Researcher: The target is a non-specific serine/threonine protein kinase from Tylenchina, possibly just one domain.

Target sequence: MSTGVVNPTTKEFICGVKYRLIRKIGSGSFGDIYLGINITNGEEVAVKIESSKARHPQLLYESKVYKILQGGVGIPHIRWYGVERDFNILVMDLLGPSLEDLFICSRRFTMKTVLMLADQMIGRIEYVHVKNFIHRDIKPDNFLMGIGRHCNKLFLIDFGLAKKFRDSRTRAHIAYARTRT

Starting nanobody, numbered sequentially: QVQLQESGGGLVQAGGSLRLSCAASGRTSSIYLMGWFRQAPGKEREFVATVYWEDGSKVYADFVKGRFTLSRDNAKNMVYLQMNSLKPEDTAVYYCGARIGAGTPPLGVGYAYWGQGTQVTVSS

Computed backbone of the complex, before any changes:
């Protein structure tokens, strides 16, 4: 729980020079997520915030994992990372509801929709493994629908627990882990 | 469909004022936000100001803070942009933009509904 001098939800909290926080939109075990806006171009963003004094800060590491994964289908774009006012701050693409949110709202999925989502989930996990990472927190909460023209695209988030796996036979491990069904 | 109609543009001398209006019509039952963008010749469309419909929160681009004031009329689905202390660099076509949220997450900038634009010209 943050009790710093500046409340991140105040109207005057601007991070990364240009990202103004609007309101909190989520909470996780690793910090809070806010709706933000780029005051130079009007683009809405997601802003993940963690106390820089947390016992086990994860946000810097998560930002580095996102950078390695950049360019993958269903990997959100990282806009900025920094430390301001005793907070670690990660600015990224704004996404829609998680699969868990959709399940909680009792939205009915057709079989076609279930198969489409499953195919996308497998693809996202495979991409991460090809890049030599294991996500380690695969659950419906961490698969988010896109917004706008990407409303049917599934995104994988929350790489704070991801682990790089490597040894002298990296290609053998990658090939074994890329089993398709 | 949502239709947006801007009005209030024109020619004004530097230091002058103009008030832009935008009316939303059609399927407006769930406006998420409305606001203004502008585009000068040869430049990318640029954010000016927006208001979130749920709580009335307003956001201004860094360059216009203090000179422009956004207001709205919820009942009429209208927004207004009062532009004071105008400068020649404010010359552009001003576009009204809106996003409609019907239980879906907010859209990125590229998915807004747009008006046809109104020309603002500020002479030196």
């Amino acid at each position: 729980m943050s009790t710093g001098v500046v409340n991140p939800t105040t109207k005057e909290f601007i991070c990364g020079v240009k990202y103004r926080l609007i309101r909190k939109i989520g909470s996780g075990s690793f910090g809070d997520i806010y709706l933000g806006i780029n005051i130079t171009n009007g683009e809405e963003v997601a802003v993940k915030i963690e106390s820089s004094k947390a016992r086990h800060p994860q946000l810097l590491y998560e930002s580095k994992v996102y950078k390695i994964l950049q360019g993958g289908v269903g990997i959100p774009h990282i806009r900025w990372y920094g430390v301001e006012r005793d907070f670690n701050i990660l600015v990224m693409d704004l996404l829609g509801p998680s699969l868990e949110d959709l399940f909680i709202c009792s939205r009915r999925f057709t079989m076609k929709t279930v198969l489409m989502l499953a195919d996308q989930m497998i693809g996202r996990i495979e991409y991460v493994h090809v890049k030599n990472f294991i996500h380690r927190d695969i659950k419906p909460d961490n698969f988010l629908m896109g917004i706008g023209r990407h409303c049917n695209k599934l995104f994988l988030i929350d790489f704070g627990l991801a682990k790089k796996f490597r040894d002298s036979r990296t290609r053998a491990h990658i090939a074994y882990a890329r089993t398709r069904t | 469909q949502v239709q947006l109609q801007e009005s209030g543009g024109g020619l004004v001398q530097a230091g002058g004022s103009l008030r832009l209006s935008c009316a939303a019509s059609g399927r407006t039952s769930s406006i998420y936000l409305m606001g203004w963008f502008r585009q000068a010749p040869g430049k990318e469309r640029e954010f000016v100001a927006t208001v979130y419909w749920e709580d009335g929160s307003k956001v201004y681009a860094d360059f216009v803070k203090g000179r422009f004031t956004l207001s709205r009329d919820n009942a009429k689905n209208m927004v207004y942009l009062q532009m004071n202390s105008l400068k020649p660099e404010d010359t552009a076509v001003y576009y009204c933009g809106a996003r409609i949220g019907a239980g879906t997450p907010p859209l990125g900038v590229g998915y807004a509904y747009w008006g046809q634009g109104t020309q603002v010209t500020v002479s030196s």

Modeller: All structures and binding changes here are computed, not measured.

Researcher: Do the binder mutations Y32F and Y111E make the association less stable?

Modeller: Yes, far less stable in the prediction. Y32, in CDR1, rests against the target's E44 and hydrogen-bonds to it, while Y111, in CDR3, has no lasting contact. The variant cannot be placed reliably. Phenylalanine lacks the bonding hydroxyl, which may matter, though the added charge could also hurt.

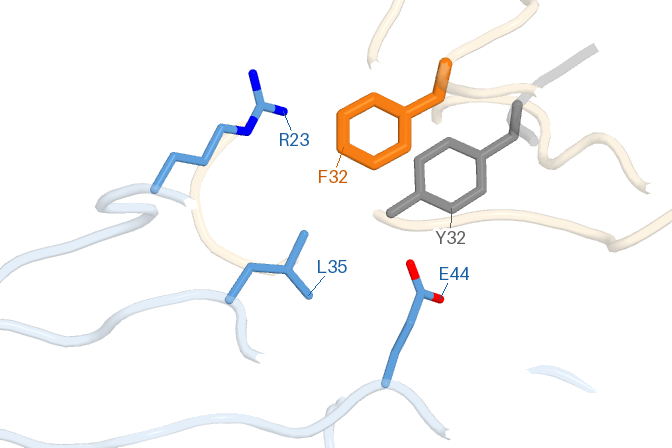
Y32F near the target's R23, L35 and E44, with old side chains gray, new ones orange and target residues blue. Only one of the repeated predictions is pictured each time, with dashes for its possible hydrogen bonds; the discussion ignores those that don't recur across predictions.

Researcher: If I introduce L33I and Y52V, does binding go down?

Modeller: Yes, predicted binding drops sharply. L33, in CDR1, only grazes the target's E44, but Y52, in CDR2, lies against I22, L35 and E44 and hydrogen-bonds to that glutamate. No convincing pose emerges. Valine probably lacks the reach to replace the ring and hydroxyl.

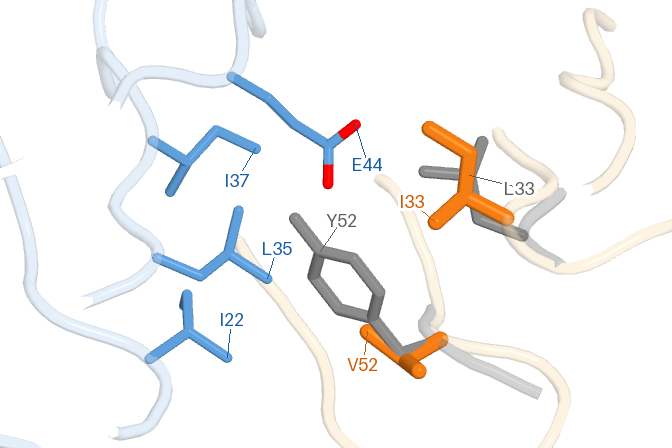
Y52V and L33I, overlaid on the earlier pose, near the target's I22, L35, I37 and E44.

Researcher: Suppose someone swaps in L33R and T104K. Is that an upgrade?

Modeller: Yes, a predicted upgrade, and it becomes the baseline. Where leucine hardly reached, R33 presses against the target's E44, forms a salt bridge with it and hydrogen-bonds to the G42 backbone. In CDR3, position 104 goes from no stable contact to brushing the target's R23. A long, positive side chain plausibly suits the acidic site, but this step doesn't separate the mutations.

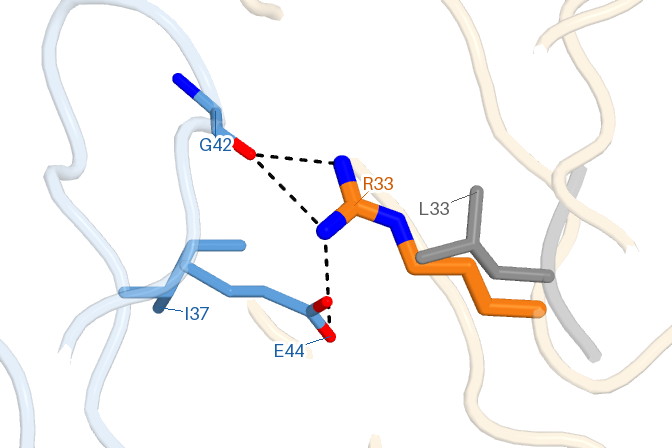
L33R with the target's I37, G42 and E44.

Researcher: Should I prioritize Y52Q with V59Q when choosing binders to make?

Modeller: No, expected binding falls steeply. Besides Y52's contacts, the baseline has V59, in CDR2, nestled against the target's R20 and I37. The variant has no dependable pose. Flexible, polar glutamines are probably poor cover for this largely hydrophobic patch.

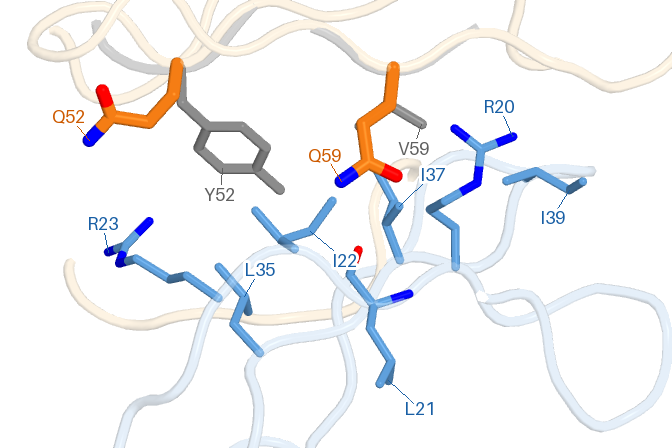
V59Q and Y52Q, overlaid on the earlier pose, near the target's R20, I22, L35 and I37.

Researcher: Y32M with G110F would impair recognition of the target. True?

Modeller: True, modelled recognition is worse. M32 keeps neither the tyrosine's hydrogen bond nor its packing with the target's E44. In CDR3, G110 skims the target's G148, and the much larger phenylalanine adds just a light touch on I147, apparently too little to compensate.

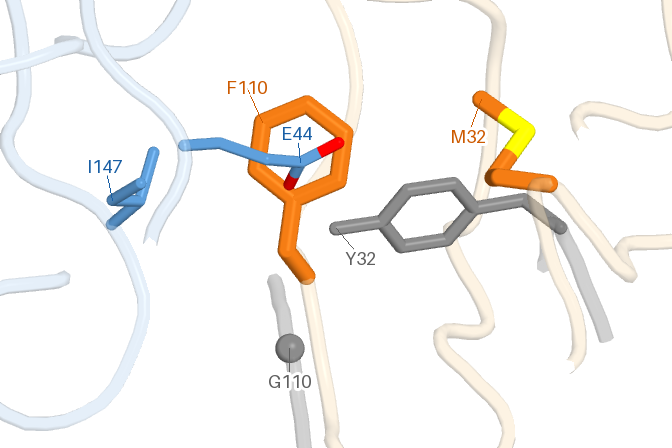
Y32M and G110F with the target's E44 and I147.

Researcher: Do T50D and Y52R destabilize the complex?

Modeller: Yes, heavily, according to the prediction, which leaves the pose uncertain. T50, in CDR2, lightly touches the target's I37, and Y52 covers I22 and L35. Arginine might pair with the target's E44, but putting two charges beside hydrophobic residues is likely costly.

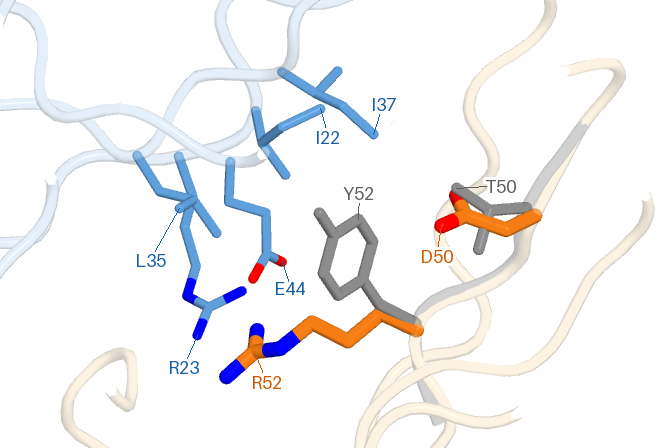
Y52R and T50D, overlaid on the earlier pose, near the target's I22, L35, I37 and E44.

Researcher: So if I introduce S57I and L107G, does binding go down?

Modeller: No, it is predicted to go up, and both join the baseline. In CDR2, S57 has no lasting contact, whereas isoleucine settles against the target's I22. In CDR3, position 107 gives up packing against the target's P97 and just grazes L94 and I147. The binder's D55 also gains a salt bridge with the target's R23. Extra hydrophobic cover and a more flexible loop could each contribute.

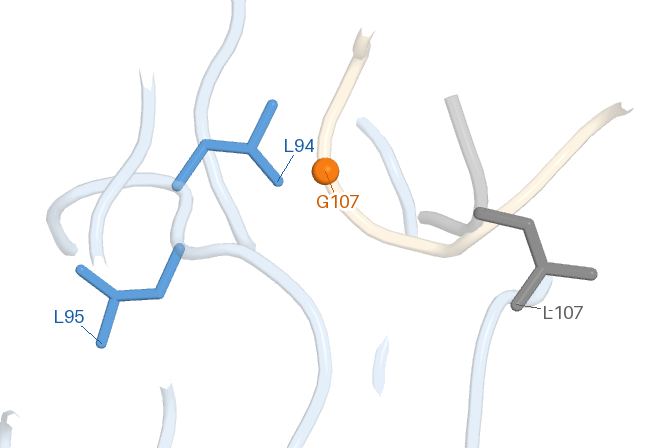
L107G, with the old binder overlaid on the new pose, near the target's L94 and L95.

Researcher: Would swapping in Y52V and K58R be an upgrade?

Modeller: No, a large predicted downgrade. V52 still meets the target's I22 but loses L35 and the hydrogen bond to E44. In CDR2, K58 has a backbone hydrogen bond to the target's R20, which disappears with arginine. A new salt bridge from the binder's R99 to E44 doesn't appear to offset these losses.

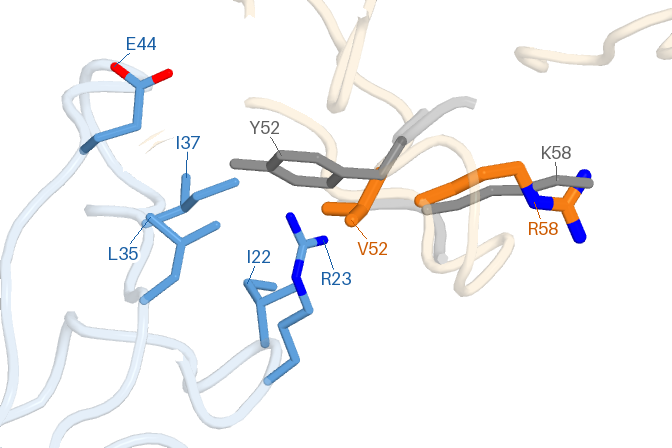
Y52V and K58R with the target's I22, L35, I37 and E44.

Researcher: Should I prioritize R33N with Y52R?

Modeller: No, computed binding falls a long way, with no trustworthy pose. Both original residues engage the target's E44, and R33 also bonds to the G42 backbone. Asparagine is shorter and neutral, and an arginine at 52 seemingly cannot make up the difference.

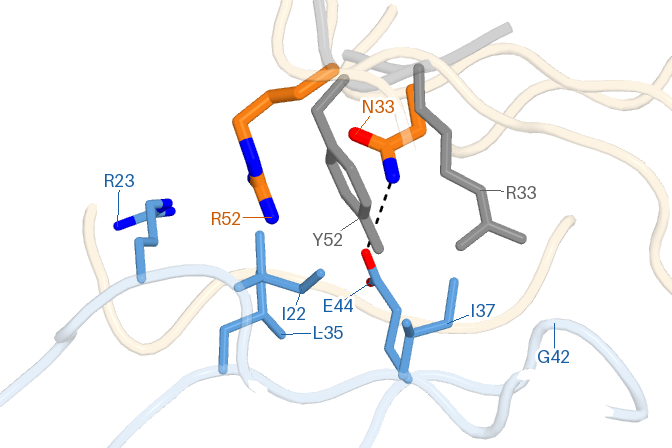
Y52R and R33N with the target's I22, L35, G42 and E44.

Researcher: Y52V with D55S would impair recognition. True?

Modeller: True, it is predicted to suffer badly, and the placement is unresolved. Serine lacks the charge for CDR2's salt bridge from D55 to the target's R23. But valine again removes the tyrosine, so the bridge's own worth stays unclear.

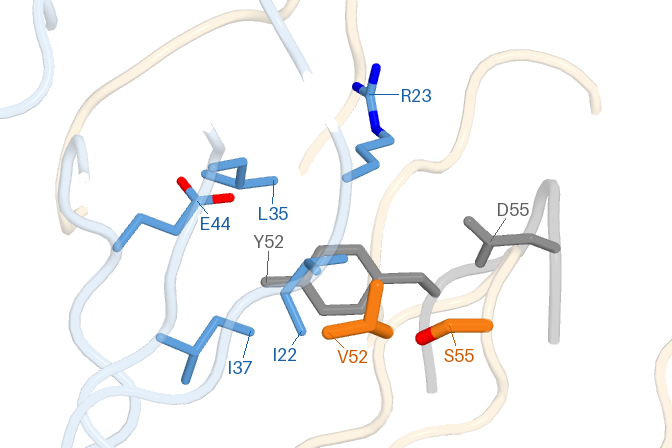
Y52V and D55S with the target's I22, R23, L35 and E44.

Researcher: Do R33K and V59E make the association less stable?

Modeller: Yes, much less stable as modelled, without a credible pose. Lysine keeps the charge but may not span the target's G42 and E44 as arginine's branched head does. Glutamate puts a charge where valine meets the target's hydrophobic I37. Either could be responsible.

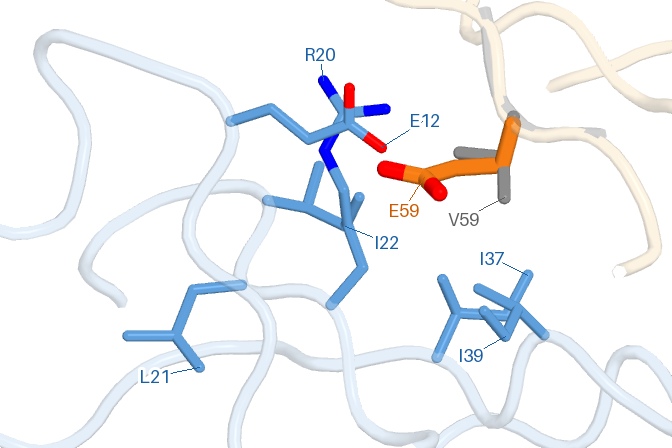
V59E, overlaid on the earlier pose, near the target's R20, I37 and I39.

Researcher: If I introduce R99Q and P105A, does binding drop?

Modeller: No, predicted binding rises, making this the baseline. Neither CDR3 residue holds a stable contact beforehand. Afterwards Q99 grazes the target's E44 and A105 still has no steady partner. The pose shifts, and the binder's R33 loses its salt bridge to E44. The contacts don't explain the gain, though replacing proline may let the loop settle differently.

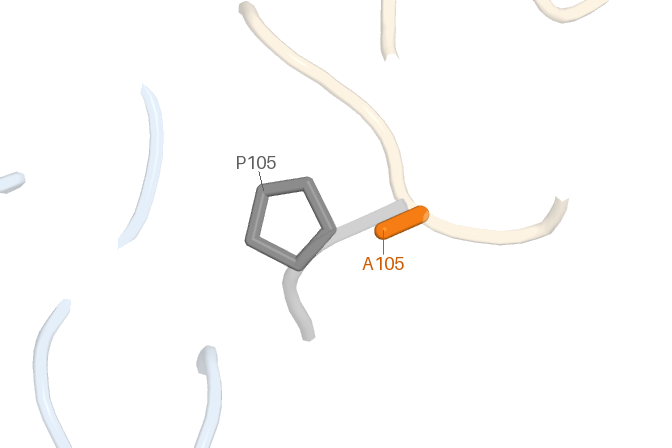
P105A, with the old binder overlaid on the new pose and no target residue close enough to draw.

Researcher: Suppose someone swaps in E54I and I100T. An upgrade?

Modeller: No, more of a wash in the prediction, so the baseline stays. Position 54, in CDR2, goes from no lasting contact to brushing the target's R23. Position 100, in CDR3, stays unengaged. Both seem peripheral.

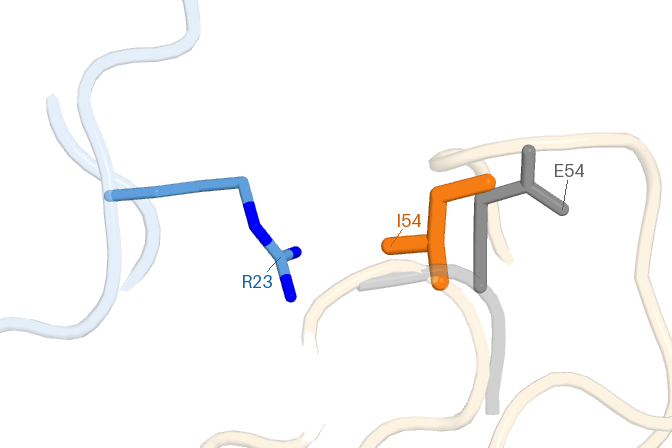
E54I with the target's R23.

Researcher: Should I prioritize Y32R with I57W?

Modeller: No, expected binding falls sharply and the pose becomes unreliable. Arginine offers the target's E44 a complementary charge but sacrifices the tyrosine's ring and hydroxyl. Tryptophan may also be too bulky where isoleucine fits against the target's I22.

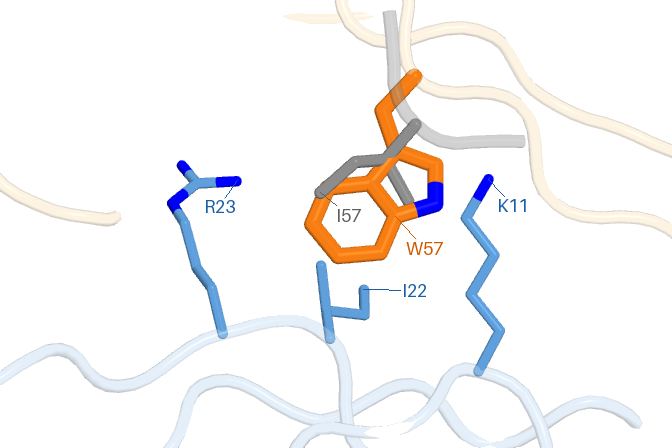
I57W with the target's K11, I22 and R23.

Researcher: Y52N with G108A would impair recognition. True?

Modeller: True, severely in the prediction, with no well-defined pose. Asparagine can hydrogen-bond but is probably too short to span the target's I22, L35 and E44. G108, in CDR3, skims the target's I147 and G148, and an added methyl could restrict that loop.

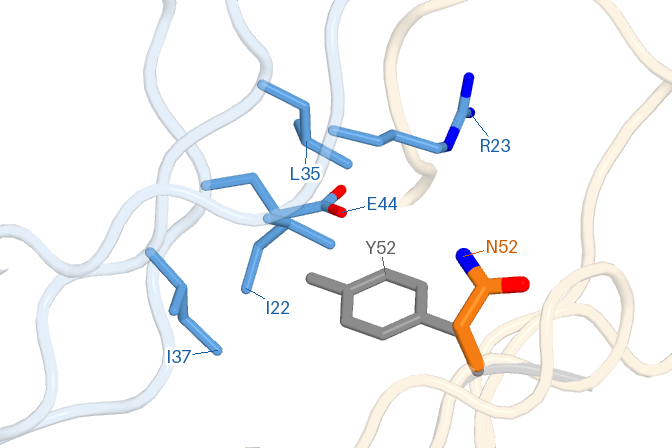
Y52N, overlaid on the earlier pose, near the target's I22, L35 and E44.

Researcher: Do Y52Q and P106V make the complex less stable?

Modeller: Yes, computed stability is far lower, and no reliable placement emerges. P106, in CDR3, only brushes the target's E44, though it may shape the loop. Losing Y52's broad contact is the likelier cause, since glutamine there also fares badly alongside V59Q.

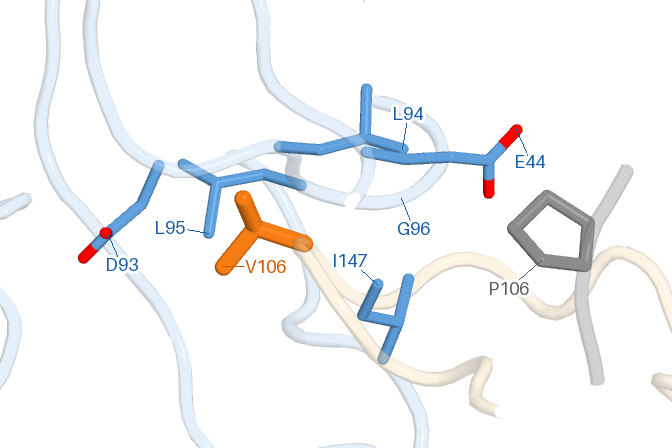
P106V, overlaid on the earlier pose, near the target's E44, L94 and I147.

Researcher: And if I introduce Y52M and Y111F, does binding go down?

Modeller: Yes, it is predicted to drop steeply. M52 merely grazes the target's L35, I37 and E44, losing I22 and the hydrogen bond. F111 loses the tyrosine's faint contact with the target's G42. Hydrophobicity alone seems insufficient at 52.

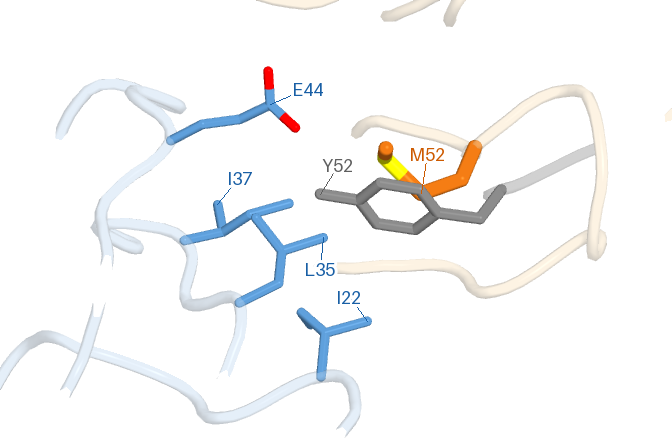
Y52M with the target's I22, L35, I37 and E44.

Researcher: Which design comes out best?

Modeller: The one carrying L33R, S57I, R99Q, T104K, P105A and L107G. Its predicted binding is far better than the start's, with moderate confidence in the interface.

Final sequence: QVQLQESGGGLVQAGGSLRLSCAASGRTSSIYRMGWFRQAPGKEREFVATVYWEDGIKVYADFVKGRFTLSRDNAKNMVYLQMNSLKPEDTAVYYCGAQIGAGKAPGGVGYAYWGQGTQVTVSS

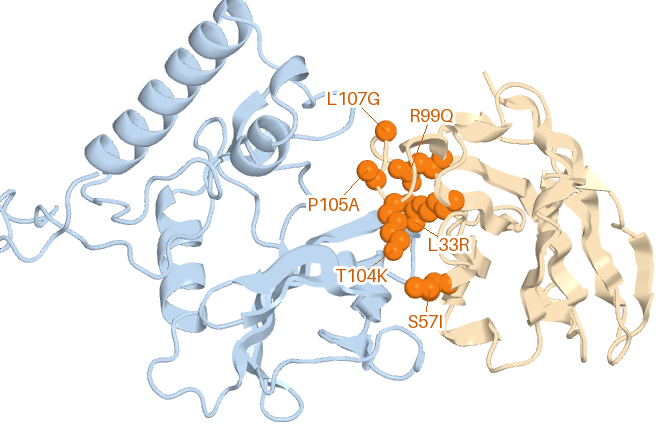
The final complex, target pale blue and binder pale orange, with side chains that differ from the start as orange spheres.

Researcher: What does this target want from a binder?

Modeller: The predictions favor hydrophobic cover for its strand residues I22, L35 and I37, with hydrogen-bond donors around E44. The binder's Y52 supplies both. Y32 also bonds to E44, while R33 lies against it and bonds to the G42 backbone.

Medium-sized hydrophobic residues suit the neighbouring sites, with the binder's I57 on I22 and V59 on R20 and I37. Framework F47 covers the target's I39, N41 and G42 loop and bonds backbone to backbone with T40. The target's R23 takes a salt bridge from acidic D55, plus packing and a backbone hydrogen bond from K104.

The predictions argue against replacing either tyrosine, shortening R33, enlarging I57 or making position 59 polar. Every mutation comes paired, so these are inferences, best supported at 52, where valine, glutamine, arginine, asparagine and methionine all accompany large predicted losses.